Nanobody substitutions against a bacteriocin immunity protein

Target, a bacteriocin immunity protein from Companilactobacillus: MDKNELMKLIDNAAQDENVKNDQGLFSALLLAYKNLDDGKEFRDVVRKLGGVISTYLMTHQYKAPNDLMVLAKAVQADDQKFWKGTGISHLFW

Starting nanobody, numbered sequentially along the chain: QVQLQESGGGLVQAGGSLRLSCAVSGILASEYIMYWYRQAPGKQRELVAIILPLGATGYADSAKGRFTISRDNTKNTVYLQMDNLKPEDTAVYYCNAKRNGRGYWGQGTQVTVSS

Co-folded model of the target and the binder:
Amino acid sequence: MDKNELMKLIDNAAQDENVKNDQGLFSALLLAYKNLDDGKEFRDVVRKLGGVISTYLMTHQYKAPNDLMVLAKAVQADDQKFWKGTGISHLFW
Amino acid sequence: QVQLQESGGGLVQAGGSLRLSCAVSGILASEYIMYWYRQAPGKQRELVAIILPLGATGYADSAKGRFTISRDNTKNTVYLQMDNLKPEDTAVYYCNAKRNGRGYWGQGTQVTVSS
């Protein structure tokens, strides 16, 4: 998955009203988008984004809006080591 | 050549509304991160609103609930609807387009809110 595809997934997820209402998640999505656009290291952005998404999933009974789940699956595919350590990798296998 | 032209500013009484327009040429606004910034005299330029290429929007705390950013792709134009205006909203408002770390700025439009 290239950065442009990831940026589209972020943009779509950030439009969801439940995502917007979670200030920490929403701010992290916008920051990730900007950092990818600015040419920051792709894997560093993905890893930080993954941490925020995993926190959201754990605090919402591992349920999320569809566009956020699509984003979560894409992020998890790039950093499986991180997601296996969170205990939520089973949601994507 | 890329041009961003703001319009729609002016003098308005507190509680009033204005709609700013940013007419974009030379690029497609739908392919850029589009921003509204403002700068009051003696203050630093501050972010007001952002719209991403697929339509996600965000606002500074000072703008939430009162301002709405939007984009009309058929007119290649970005808007800022400003409602319930306050004297502290008085500033020059700037449109900005950014992609891949490269940005373009308009020249700004003055908004003045009287009490």
């Amino acid at each position: 998955m290239d950065k442009n595809e990831l940026m589209k997934l972020i943009d779509n997820a950030a439009q969801d009203e439940n995502v917007k209402n979670d200030q920490g998640l929403f701010s992290a999505l916008l920051l990730a988008y900007k950092n990818l656009d600015d040419g920051k290291e792709f894997r560093d952005v993905v890893r930080k984004l993954g941490g925020v998404i995993s926190t959201y999933l754990m605090t919402h009974q591992y349920k999320a809006p569809n566009d956020l789940m699509v984003l979560a699956k894409a992020v998890q595919a790039d950093d499986q080591k991180f997601w296996k350590g969170t205990g939520i990798s089973h949601l994507f296998w | 050549q890329v041009q961003l032209q703001e319009s729609g500013g002016g003098l308005v009484q507190a509680g009033g509304s204005l709609r700013l327009s940013c007419a974009v040429s030379g690029i497609l606004a739908s392919e850029y991160i589009m921003y509204w910034y403002r700068q009051a005299p003696g203050k630093q330029r501050e972010l007001v609103a952002i719209i991403l290429p697929l339509g996600a929007t965000g606002y500074a705390d000072s703008a939430k609930g009162r301002f709405t950013i939007s984009r009309d792709n058929t007119k290649n134009t970005v808007y800022l609807q400003m409602d319930n205006l306050k004297p502290e909203d008085t500033a020059v408002y700037y449109c900005n387009a950014k992609r891949n770390g490269r940005g373009y700025w308009g020249q700004g439009t003055q908004v003045t809110v009287s009490s």

All structures and binding changes described here are computational predictions, not experimental observations.

Step 1. With serine in place of Arg99 in the nanobody's CDR3, predicted affinity fell sharply. Both side chains only grazed the target's Asp37, but the nanobody's Gly101 lost its backbone-to-backbone hydrogen bond with that residue. Arginine may have helped to position the loop. The starting design remained the incumbent, the best design so far.

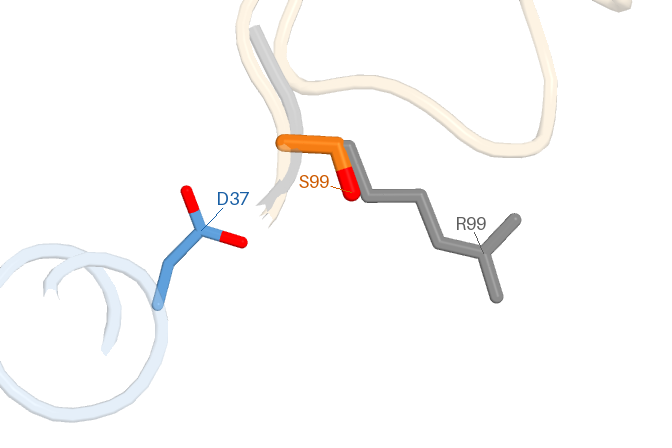
Serine in place of Arg99 near the target's Asp37, with the old side chain gray, the new one orange and target residues blue. Throughout, dashed lines are the polar contacts of just the one model drawn; the text goes by what most predictions agree on, which may be fewer bonds.

Step 2. Tyrosine in place of Gly55, in CDR2, made the modelled interface deteriorate severely. The glycine backbone had hydrogen-bonded to the target's Asp11, whereas the variant could not be placed reliably on the target. So close an approach probably left no room for a ring.

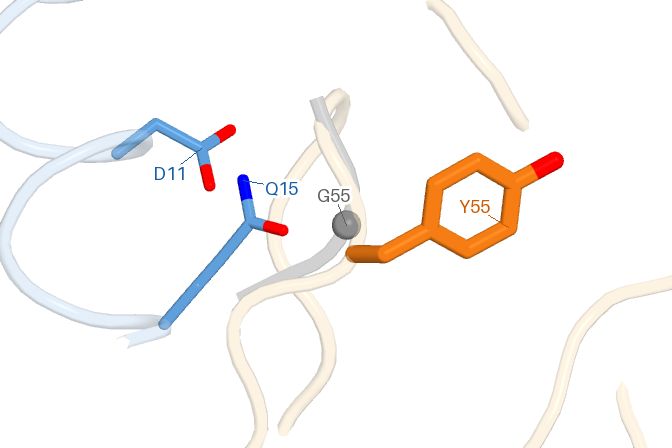
Tyrosine in place of Gly55, with the target's Asp11 and Gln15.

Step 3. Valine in place of Pro53, also in CDR2, raised predicted affinity, and this variant became the incumbent. Proline had rested against the target's Tyr33, while valine made backbone hydrogen bonds to both Tyr33 and Asp11. Unlike proline, valine has a backbone NH to donate, which may explain part of the gain. In CDR3, Arg99 also gained a salt bridge with the target's Asp37, and Asn100 a hydrogen bond to its Lys3.

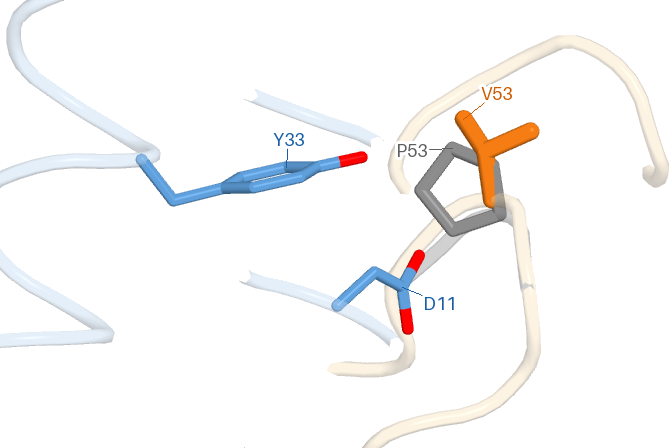
Valine in place of Pro53, with the target's Asp11 and Tyr33.

Step 4. Tryptophan in place of Thr57 in CDR2 brought a large fall in predicted affinity. Threonine had only brushed the target's Lys20 and Phe26. Tryptophan packed against Lys20, and the nanobody's Ala56 gained contact with the target's Gln15. These additions did not explain the loss, and they showed that more contact need not mean a better design.

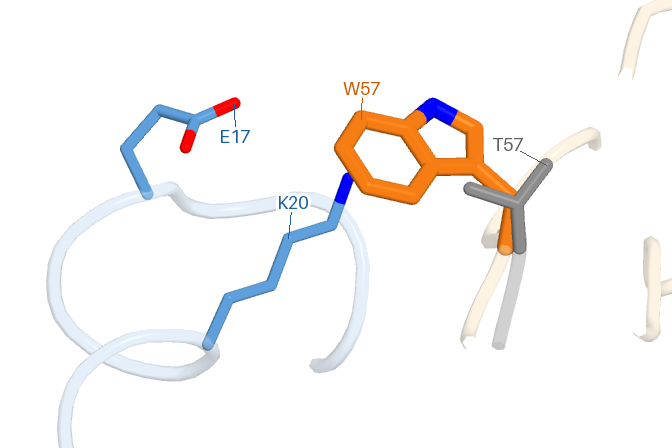
Tryptophan in place of Thr57, with the target's Glu17 and Lys20.

Step 5. The modelled interface deteriorated greatly with aspartate in place of Leu52 in CDR2. Leucine had lain against the target's Asp11 and Tyr33, and no dependable binding arrangement emerged without it. Aspartate presumably sacrificed that close nonpolar fit while bringing a negative charge near Asp11.

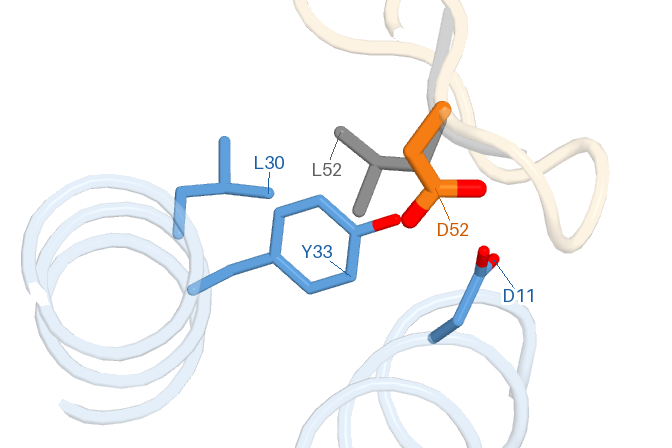
Aspartate in place of Leu52, overlaid on the incumbent's pose, with the target's Asp11, Leu30 and Tyr33.

Step 6. When glutamine stood in place of Asn100 in CDR3, predicted affinity fell steeply. The backbone hydrogen bond to the target's Asp37 survived, but the hydrogen bond to its Lys3 disappeared, as did the salt bridge from the nanobody's Arg99 to Asp37. Glutamine carries the same amide one carbon farther out, so length was the likely problem.

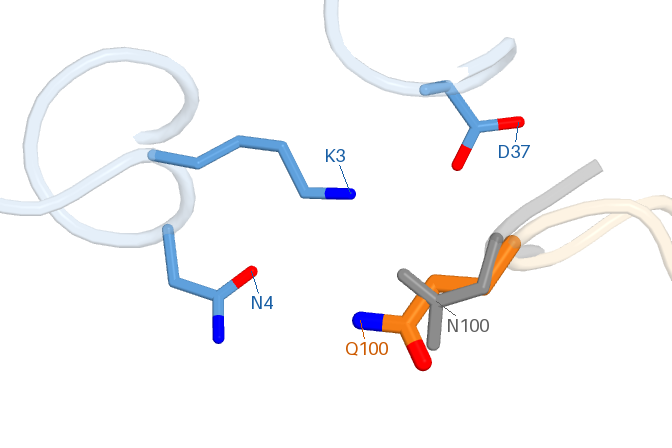
Glutamine in place of Asn100, with the target's Lys3, Asn4 and Asp37.

Step 7. Phenylalanine in place of Ala56 in CDR2 caused the modelled interface to deteriorate badly. Alanine had nestled against the target's Asp11 and Ala14, with a backbone hydrogen bond to Asp11. The variant's position on the target was uncertain, plausibly because a space suited to a methyl group could not hold an aromatic ring.

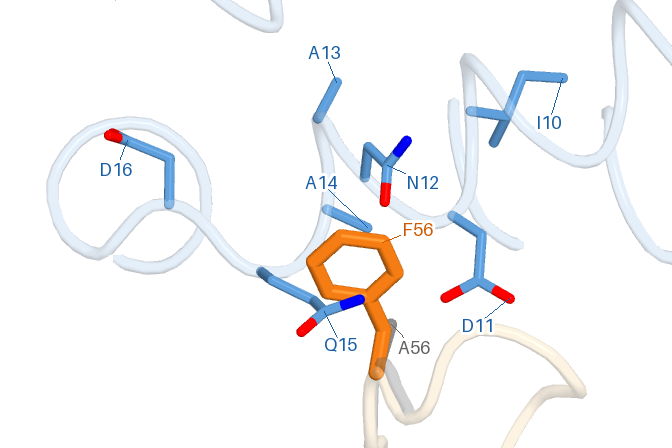
Phenylalanine in place of Ala56, overlaid on the incumbent's pose, with target residues Ile10 through Asp16.

Step 8. Valine in place of Leu54 in CDR2 improved the modelled interface, giving a new incumbent with valine at both 53 and 54. Like leucine, it packed against the target's Lys8 and Asp11 and made a backbone hydrogen bond to Asp11. However, its backbone bond to the target's Gln15 was gone, along with the salt bridge between the nanobody's Arg99 and the target's Asp37. The contacts therefore did not account for the gain, though the shorter side chain may have fitted the helix surface more easily.

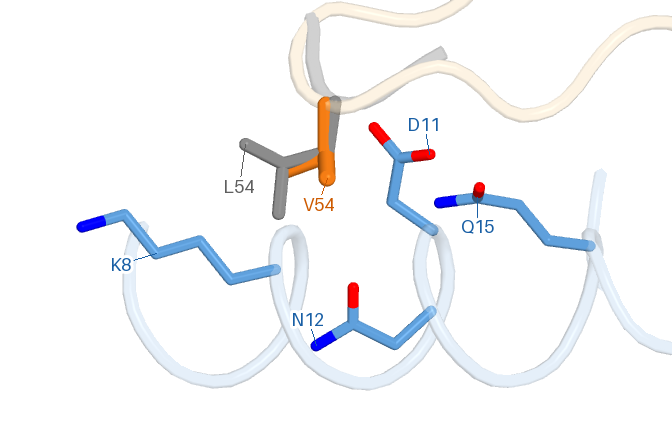
Valine in place of Leu54, with the target's Lys8, Asp11, Asn12 and Gln15.

Step 9. Aspartate in place of Asn100 left predicted affinity about the same, and the incumbent kept asparagine. The hydrogen bond to the target's Lys3 became a salt bridge, and the backbone bond to its Asp37 persisted. The new negative charge also sat near Asp37, so attraction and repulsion may have cancelled. Unlike glutamine, aspartate preserved asparagine's length.

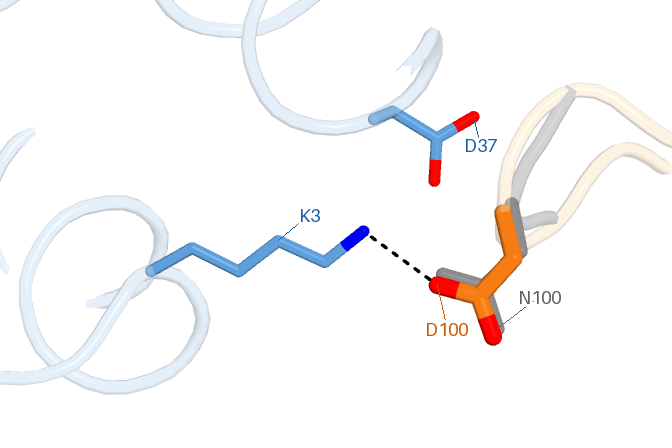
Aspartate in place of Asn100, with the target's Lys3 and Asp37.

Step 10. Predicted affinity fell far with tyrosine in place of the nanobody's Ile33, in CDR1. Isoleucine had packed against the target's Tyr33 and Asp37, but the variant yielded no trustworthy model of the complex. The longer, rigid side chain may have crowded this patch.

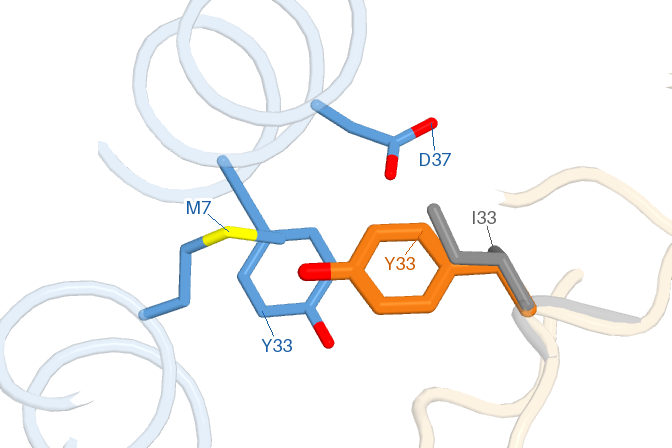
Tyrosine in place of the nanobody's Ile33, overlaid on the incumbent's pose, with the target's Met7, Tyr33 and Asp37.

Step 11. With tryptophan in place of Arg99, the modelled interface deteriorated sharply. Arginine made only glancing contact with the target's Asp37 in the incumbent, yet the variant could not be positioned with confidence. Since both small serine and bulky tryptophan had fared poorly, arginine may have contributed through loop shape or charge, which its direct contacts did not reveal.

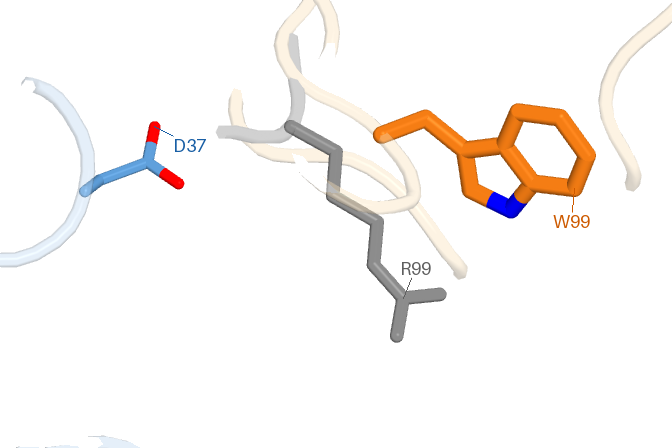
Tryptophan in place of Arg99, with the target's Asp37.

Step 12. Glutamate in place of Lys98 in CDR3 left the modelled interface of much the same quality, and lysine was retained. Lysine had formed a salt bridge with the target's Asp38 while lying near its like-charged Lys34. Glutamate instead bridged to Lys34 and lay near Asp37 and Asp38. This mixed patch apparently offered either charge a partner, at the price of some repulsion.

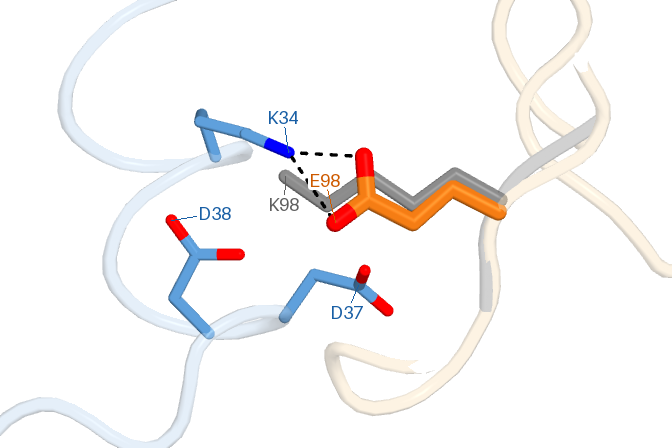
Glutamate in place of Lys98, with the target's Lys34, Asp37 and Asp38.

Step 13. Isoleucine in place of Leu52 produced a steep fall in predicted affinity. Leucine's packing against the target's Asp11 and Tyr33 gave way to an uncertain arrangement. Isoleucine is equally large and nonpolar but branches nearer the backbone. Taken with the aspartate result, this suggested that the site depended on leucine's particular shape.

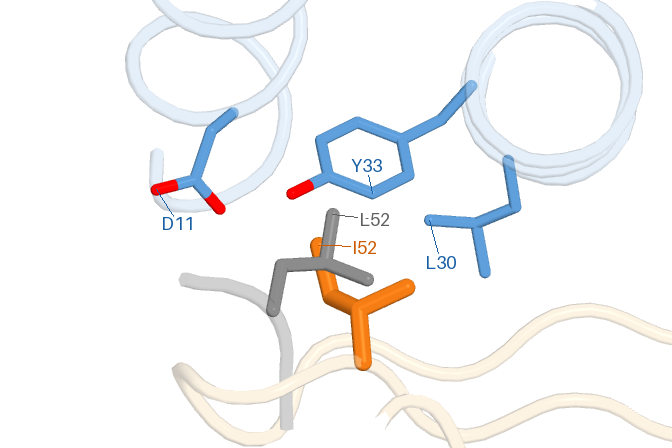
Isoleucine in place of Leu52, with the target's Asp11, Leu30 and Tyr33.

Step 14. Predicted affinity held roughly steady with isoleucine in place of Val53, so valine stayed. Both residues made backbone hydrogen bonds to the target's Asp11 and Tyr33. The extra carbon evidently added little where the main chain supplied the contacts.

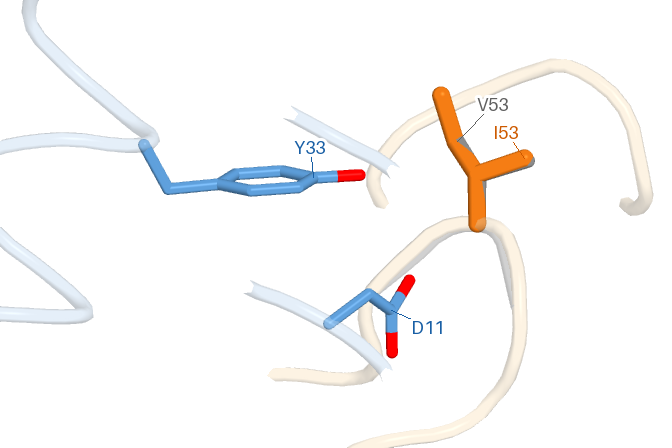
Isoleucine in place of Val53, with the target's Asp11 and Tyr33.

Step 15. Leucine in place of Gly55 made predicted affinity fall heavily. As with tyrosine, a backbone hydrogen bond to the target's Asp11 was exchanged for a complex that could not be modelled reliably. The position probably needed glycine's small size or its freedom to adopt unusual backbone angles.

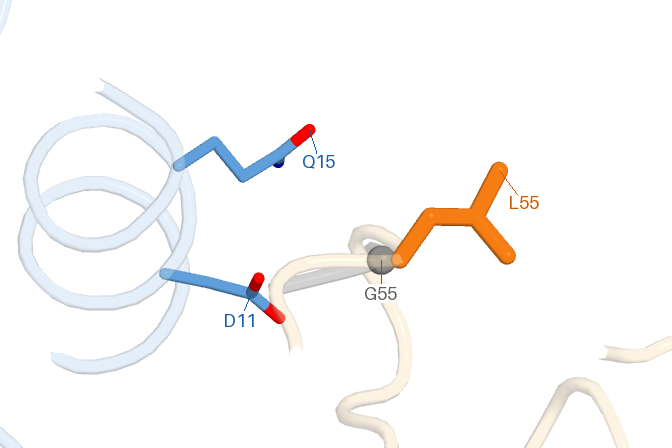
Leucine in place of Gly55, overlaid on the incumbent's pose, with the target's Asp11 and Gln15.

Step 16. Glycine in place of Lys98 led to a major deterioration of the modelled interface. Lysine had paired with the target's Asp38, and the variant found no well-defined placement. Glutamate had been tolerated here, so positive charge itself seemed dispensable. Glycine may have cost the position any salt bridge, or loosened the base of CDR3.

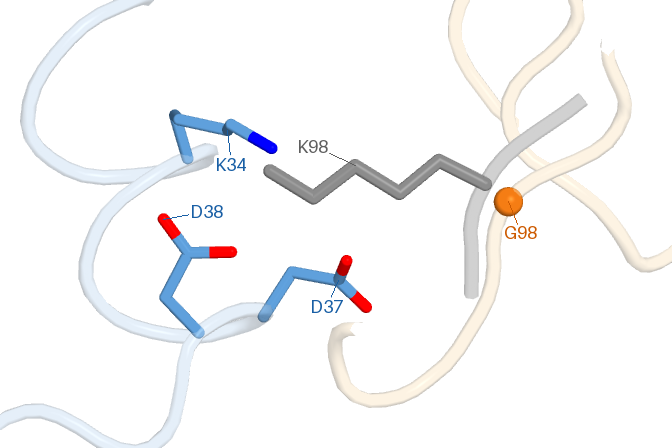
Glycine in place of Lys98, with the target's Lys34, Asp37 and Asp38.

Step 17. With proline in place of Val53, predicted affinity fell sharply. Valine had made backbone hydrogen bonds to the target's Asp11 and Tyr33, while the variant's binding arrangement was unresolved. This agreed in direction with step 3 and again pointed to the backbone NH. Proline had supported a modelled complex beside the original Leu54, so its cost may have depended on the neighboring residue.

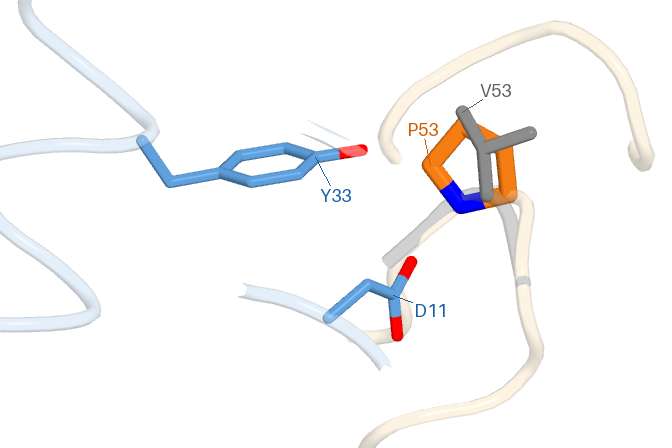
Proline in place of Val53, overlaid on the incumbent's pose, with the target's Asp11 and Tyr33.

The best design overall was the incumbent from step 8, with valine in place of both Pro53 and Leu54. Its predicted affinity was far above that of the starting nanobody, and its interface was modelled with confidence.

Final sequence: QVQLQESGGGLVQAGGSLRLSCAVSGILASEYIMYWYRQAPGKQRELVAIILVVGATGYADSAKGRFTISRDNTKNTVYLQMDNLKPEDTAVYYCNAKRNGRGYWGQGTQVTVSS

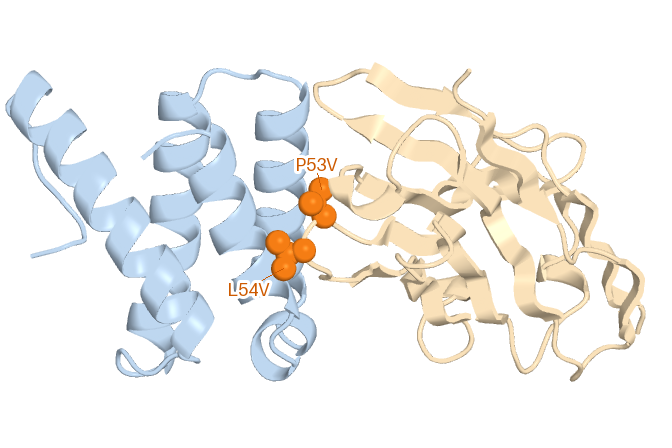
The final complex, with the target pale blue, the nanobody pale orange and the side chains that differ from the start as orange spheres.

The predictions favored a compact CDR2 whose backbone, from positions 53 to 56, hydrogen-bonded to the target's Asp11. That meant valine or isoleucine at 53, valine at 54, glycine at 55 and alanine at 56. The nanobody's Leu52 and Ile33 supplied nonpolar packing against the target's Tyr33.

In CDR3, the predictions favored a charged side chain of either sign at 98, facing the target's Lys34 and Asp38, and arginine at 99. Position 100 suited a short asparagine or aspartate reaching the target's Lys3, while the backbone at 100 and 101 engaged its Asp37.

The choices to avoid, on these predictions, were bulky side chains at nanobody positions 33 and 55 to 57, proline at 53, aspartate or isoleucine at 52, glycine at 98, serine or tryptophan at 99, and glutamine at 100.